# Fitting a minibinder to a winged helix-turn-helix domain

The binder covers a surface of helices, a short loop and neighbouring strands on a winged helix-turn-helix domain-containing protein from Psychrobacter. It is 69 residues long and meets this target with two helices.

Target sequence: MNTRQPKQTYSQIIMAHLMAGKTITNMQAYDEYAITCLAQRISEIRADGVIIQDEMIKQNGKRFKRYWIDQPTPQTIEEV

Starting binder: MKLRIMNEIAFLKYHRQLTANLIAETEMKIAVVTSGKDLAFLKSYKDPSEAQYGWFELKIDMLQKELNQ

Co-folded model of the target and the binder:
């Protein structure tokens, strides 16, 4: 039985973004979704067992991260 | 309008401070951790939080420049 939740949590929004094969940065999370605490969302998703890749990027002397999920190959679906 | 930009800066500074508080809490936990697994987990949380702080700094700088135009 599904219990009614708010439409989407911030973690669900971030997870859907990543599962669509997109990368995400703090700028994108803020600009696209009004999410200011991407770090907690990433930590929650990782705690659920999802492997999220990251890399450090640098802009105007500031350092931040870009996150993504490596897309599985077709063989992870057990075709033929 | 300058008032909307000023409000956004104040909002971002508030969240930057919350992020700094989380980093400090995580550093305190790292200082007493005795397990390599727990250390790795704490670092995996701390690294995104530090990146988030850096992004707040960038966005605030961008908005402050916009405010002065």
């Amino acid at each position: 039985m599904n219990t009614r939740q708010p439409k989407q949590t911030y973690s669900q929004i971030i997870m859907a973004h990543l599962m669509a094969g997109k990368t995400i940065t703090n700028m994108q999370a803020y600009d696209e979704y009004a999410i200011t605490c991407l770090a907690q969302r990433i930590s929650e998703i990782r705690a659920d067992g999802v492997i999220i890749q990251d890399e450090m990027i640098k802009q105007n002397g500031k350092r931040f991260k870009r996150y993504w999920i490596d897309q599985p190959t077709p063989q992870t679906i057990e075709e033929v | 309008m300058k008032l909307r930009i000023m409000n956004e800066i104040a909002f971002l500074k508030y969240h930057r401070q919350l992020t700094a508080n989380l980093i400090a809490e995580t550093e305190m936990k790292i200082a007493v951790v005795t397990s390599g697994k727990d250390l790795a987990f704490l670092k995996s949380y701390k690294d995104p939080s530090e990146a988030q702080y850096g992004w707040f700094e960038l966005k605030i700088d961008m908005l402050q420049k916009e405010l002065n135009q």

Every structure and outcome here is computed, and none is measured. Each step mutates the template, meaning the best design so far. Mutated residues always belong to the binder, and the partners they touch belong to the target.

## Step 1

Q: On the second helix, Ala51 touches target Phe64 and Lys65, while Trp55 lies against Asn26, Met27, Tyr30 and Phe64. What does A51W+W55H do?

A: It scores far below the template, with no reliable placement on the target. Crowding at position 51 or lost packing at 55 could be responsible.

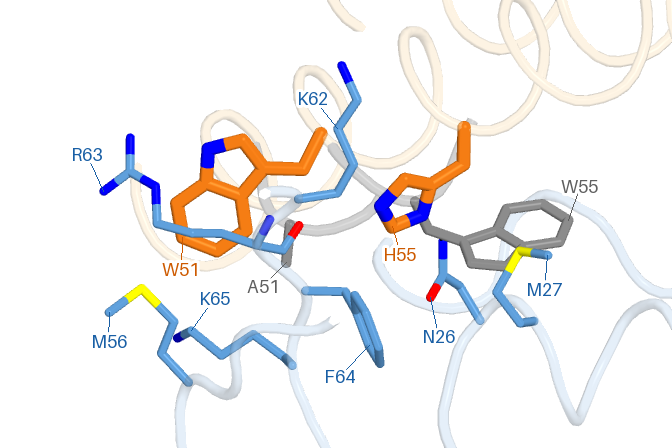
A51W+W55H near target Met27, Phe64 and Lys65, with old side chains gray, new ones orange and target residues blue. Dashes in these pictures mark polar contacts in a single prediction; the text goes by what most predictions agree on, which may be fewer bonds.

## Step 2

Q: Pro48, also on the second helix, rests on target Ala39. How does P48D fare?

A: This variant scores far above the template and replaces it. Asp48 keeps the Ala39 contact, forms salt bridges with Arg46 and Lys65 and hydrogen-bonds to Tyr67, though it sits near negatively charged Asp54. The new bonds may help, but removing a helix-straining proline may matter more.

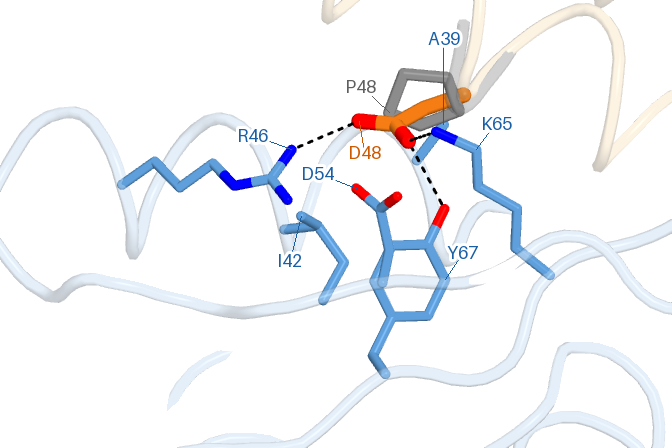
P48D among target Ala39, Arg46, Lys65 and Tyr67.

## Step 3

Q: Leu12, on the first helix, leans on target Tyr30. What follows from L12I?

A: The two designs score about level, so Leu12 stays. Ile12 still meets Tyr30, suggesting that either hydrophobic shape suits the ring.

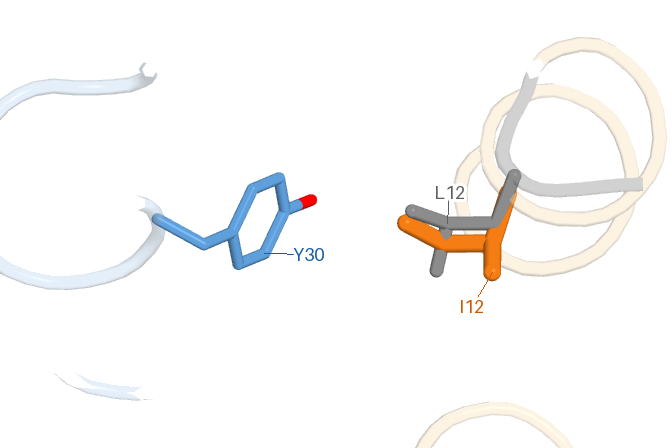
L12I beside target Tyr30.

## Step 4

Q: Glu8 hydrogen-bonds to target Tyr30, Glu50 grazes Arg63, and Leu58 sits against Gln59, Lys62 and Phe64. What about E8K+E50F+L58F?

A: The combination scores far below the template. Lys8 and Phe50 find no lasting partners, and Phe58 touches Met27 and Lys62 but leaves Gln59 and Phe64. The ring may fit the strands poorly, though the charge changes could also contribute.

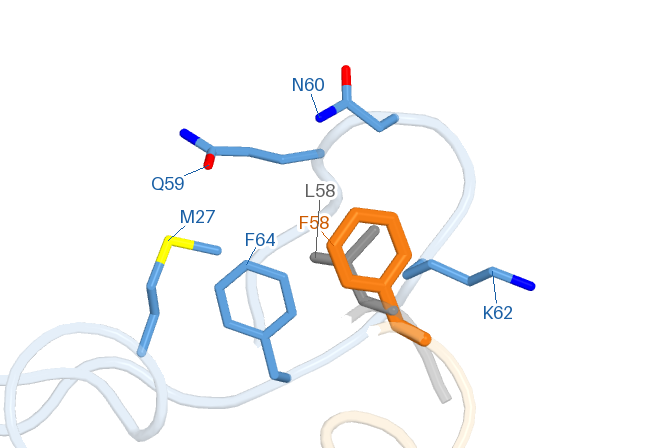
L58F near target Met27, Gln59, Lys62 and Phe64.

## Step 5

Q: Phe11 covers Thr36 in the target's loop, and Asp48 bonds with Arg46, Lys65 and Tyr67. Where does F11N+D48F land?

A: Far below the template, and the model cannot place it with confidence. Asparagine may cover the loop too thinly, or phenylalanine may be too bulky at 48.

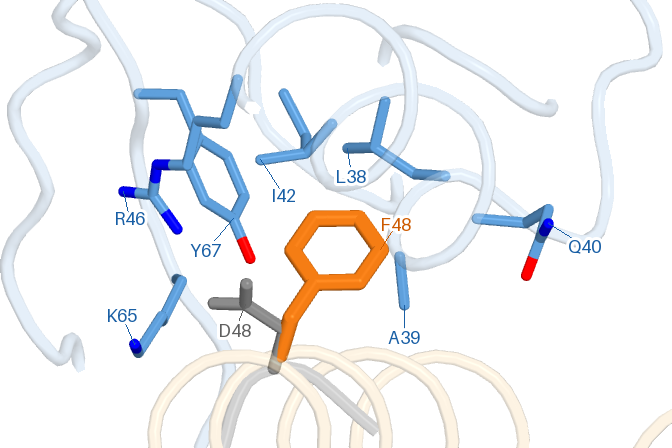
D48F laid onto the earlier design's pose, near target Ala39, Arg46 and Tyr67.

## Step 6

Q: Asp47 forms a salt bridge with target Lys65. How does D47F compare?

A: It scores below the template. Phe47 lies against Met56 and Lys65, but the bridge is gone, as is binder Ser44's hydrogen bond to Arg46. The added packing apparently does not repay these losses.

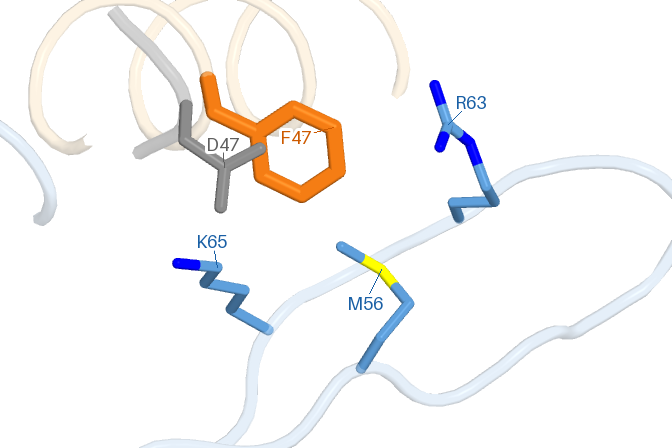
D47F beside target Met56, Arg63 and Lys65.

## Step 7

Q: Asp48 touches target Ala39 and Tyr67 and pairs with Arg46 and Lys65. What happens with D48V?

A: The score is about even with the template, which keeps Asp48. Val48 retains the packing on Ala39 and Tyr67 without salt bridges. This suggests that the gain in step 2 owes more to losing proline than to adding charge.

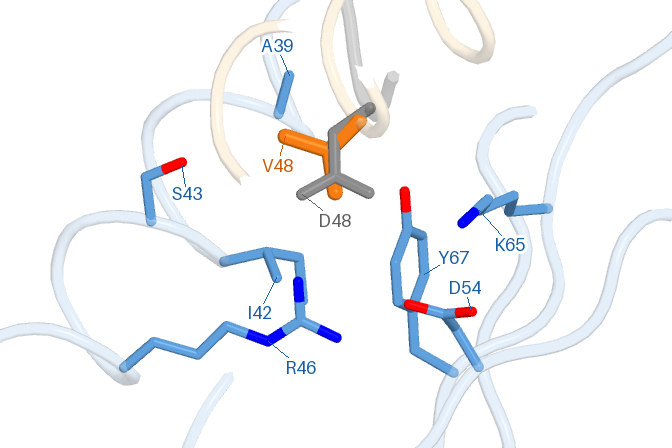
D48V among target Ala39, Arg46, Lys65 and Tyr67.

## Step 8

Q: His15 touches target Thr36, and Leu58 contacts Gln59, Lys62 and Phe64. What is the effect of H15Q+L58H?

A: The pair scores below the template. Gln15 adds a hydrogen bond to Thr36, while His58 keeps only Lys62. Lost hydrophobic contact on the strands is a likely cause, although neither mutation is tested alone.

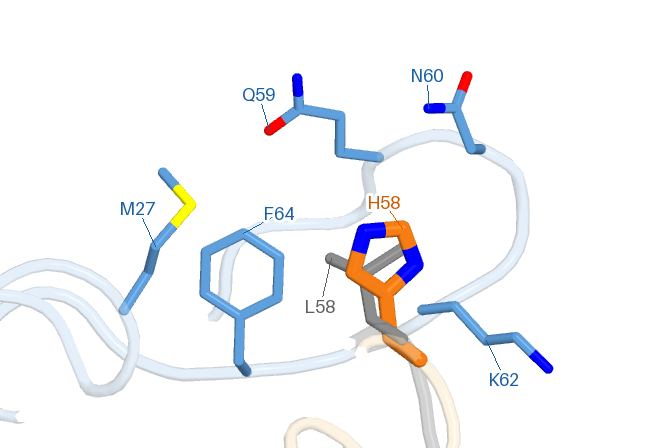
L58H near target Gln59, Lys62 and Phe64.

## Step 9

Q: Glu8 hydrogen-bonds to target Tyr30, and Phe56 rests on Thr36. How does E8W+F56H do?

A: It roughly ties with the template and is not kept. Trp8 lies against Tyr30 and Ala34, and His56 hydrogen-bonds to the Thr36 backbone. One site trades a bond for packing and the other does the reverse, so the changes may be tolerated or may cancel.

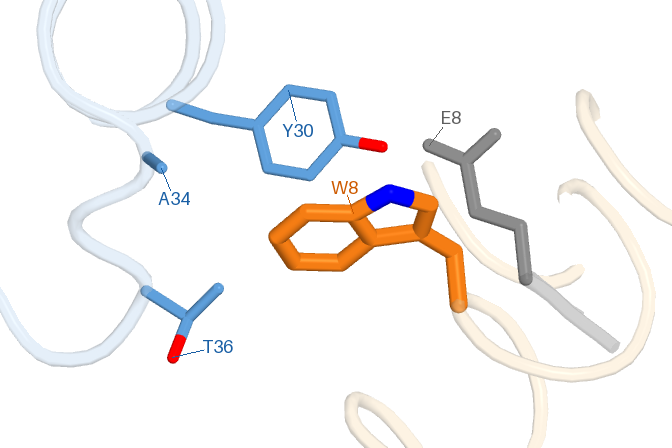
E8W near target Tyr30, Ala34 and Thr36.

## Step 10

Q: Tyr45 touches target Ala39 and Ser43 and hydrogen-bonds to Gln40, while Trp55 spans Asn26, Met27, Tyr30 and Phe64. What comes of Y45S+W55I?

A: The score falls far below the template's, and no dependable complex emerges. Removing two aromatic rings at once probably strips away too much contact surface.

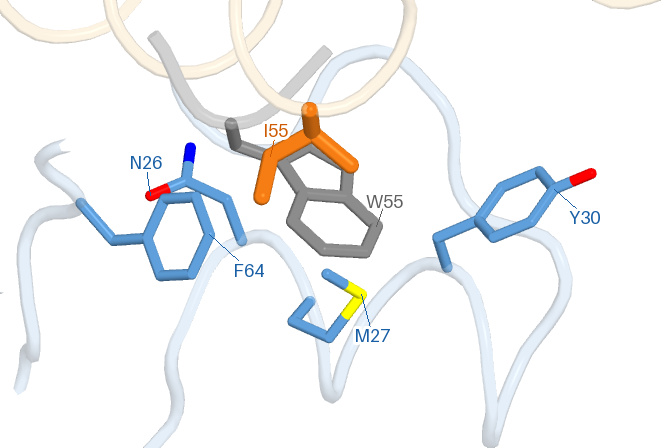
W55I among target Asn26, Met27, Tyr30 and Phe64.

## Step 11

Q: Glu8 bonds to target Tyr30, and Leu12 lies against the same residue. What does E8G+L12R bring?

A: A score far below the template, with the binder's position uncertain. Glycine may loosen the first helix, and charged arginine may substitute poorly for leucine.

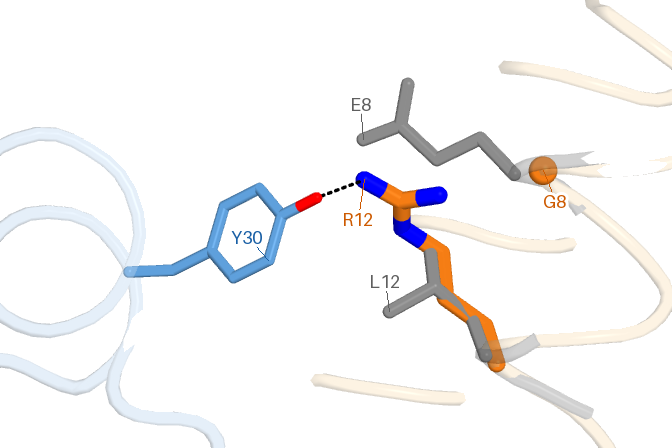
E8G+L12R beside target Tyr30.

## Step 12

Q: Trp55 contacts target Asn26, Met27, Tyr30 and Phe64, and Phe56 contacts Thr36. How does W55Q+F56Y turn out?

A: It comes in below the template. Both new side chains hydrogen-bond to the target's backbone, but Gln55 loses Tyr30, and binder Leu58 slips off Gln59 and Phe64. Polar bonds seem not to make up for a ring at 55.

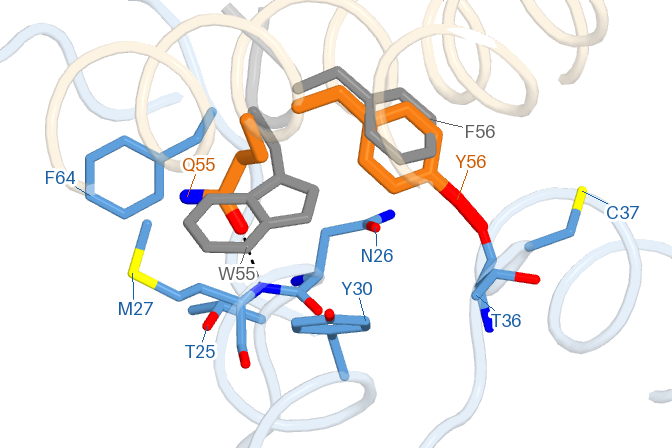
W55Q+F56Y near target Met27, Tyr30, Thr36 and Phe64.

## Step 13

Q: Ser44 hydrogen-bonds to target Arg46, and Ser49 just brushes Ala39. Where does S44R+S49L land?

A: It scores above the template, and both mutations carry forward. Arg44 lies along Arg46 despite their like charges, reaching a salt bridge with Asp54 and the backbone of Ile52. Leu49 settles onto Ala39. Either longer side chain could help by covering surface that serine cannot reach.

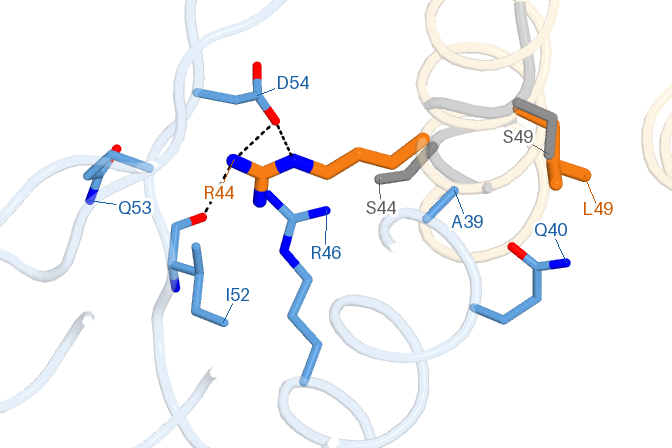
S44R+S49L near target Ala39, Arg46, Ile52 and Asp54.

## Step 14

Q: Tyr45 now touches only target Ser43, and Asp48 still bonds with Arg46, Lys65 and Tyr67. What about Y45F+D48G?

A: The score hardly moves, and the template stands. Phe45 meets Gln40 and Ser43, while Gly48 only skims Ala39 and Tyr67. The salt bridges again look dispensable, unless Phe45 offsets their loss.

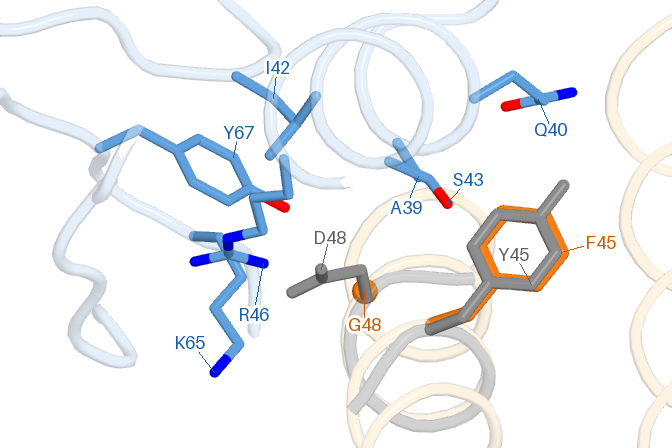
Y45F+D48G near target Ala39, Gln40, Ser43 and Tyr67.

## Step 15

Q: Arg44 engages target Arg46, Ile52 and Asp54, and Tyr45 touches Ser43. How does R44L+Y45F compare?

A: It scores on a par with the template, so neither mutation is kept. Leu44 still lies against Arg46, and Phe45 adds Gln40. Packing may count for more than charge at 44, where leucine removes both an attraction and a repulsion.

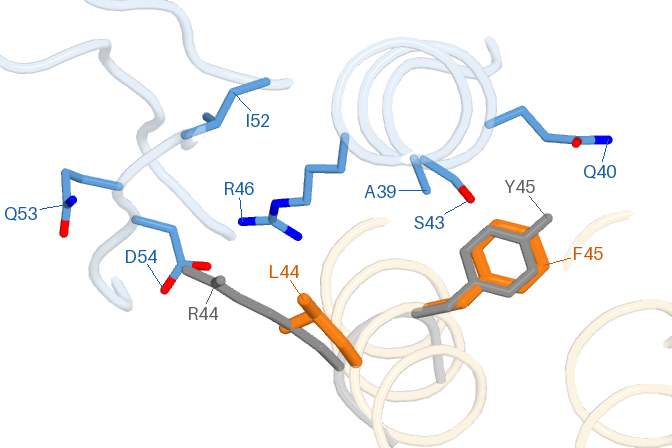
R44L+Y45F near target Gln40, Ser43, Arg46 and Asp54.

## Step 16

Q: Arg44 pairs with target Asp54, Trp55 now touches Asn26, Met27 and Tyr30, and Leu58 reaches only Lys62. What does R44K+W55F+L58V do?

A: The trio scores above the template and takes its place. Lys44 keeps the Asp54 bridge, Phe55 adds Phe64 to the tryptophan's partners, and Val58 meets Gln59, Lys62 and Phe64. Smaller hydrophobic side chains may seat the helix better on the strands, but no single mutation can be credited.

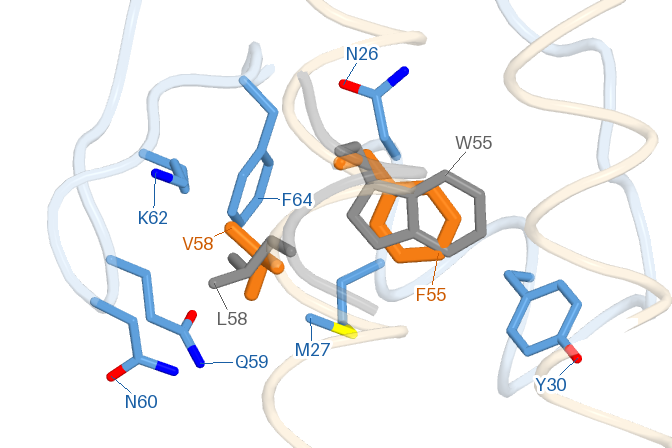
W55F+L58V near target Tyr30, Gln59, Lys62 and Phe64.

## What this target wants

The best design carries S44K+P48D+S49L+W55F+L58V and scores far above the start, with a confidently predicted interface.

Final binder: MKLRIMNEIAFLKYHRQLTANLIAETEMKIAVVTSGKDLAFLKKYKDDLEAQYGFFEVKIDMLQKELNQ

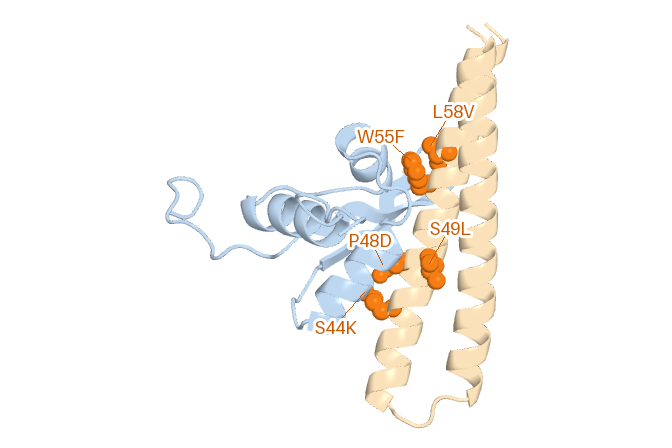
The final complex, with the target pale blue, the binder pale orange and side chains that differ from the start as orange spheres.

The predictions favor an interface carried mainly by the binder's second helix. They prefer an aromatic ring at 55, against target Met27, Tyr30 and Phe64, and a compact aliphatic residue at 58, on the strands. Binder Asp47 is better kept than made aromatic, while position 48 accepts aspartate, valine or, alongside Phe45, glycine. A longer side chain at 44, along target Arg46, is favored together with leucine at 49, on Ala39. Binder Gln52 bonds to the target's backbone but is never varied.

On the first helix, the best design keeps hydrophobic residues at 11 and 12, against target Thr36 and Tyr30.

The clearest things to avoid are proline at 48 and phenylalanine at 47. The predictions also disfavor large rings at 48, 51 or 58 and polar replacements at 11, 12, 55 or 58, though that evidence comes only from combined mutations.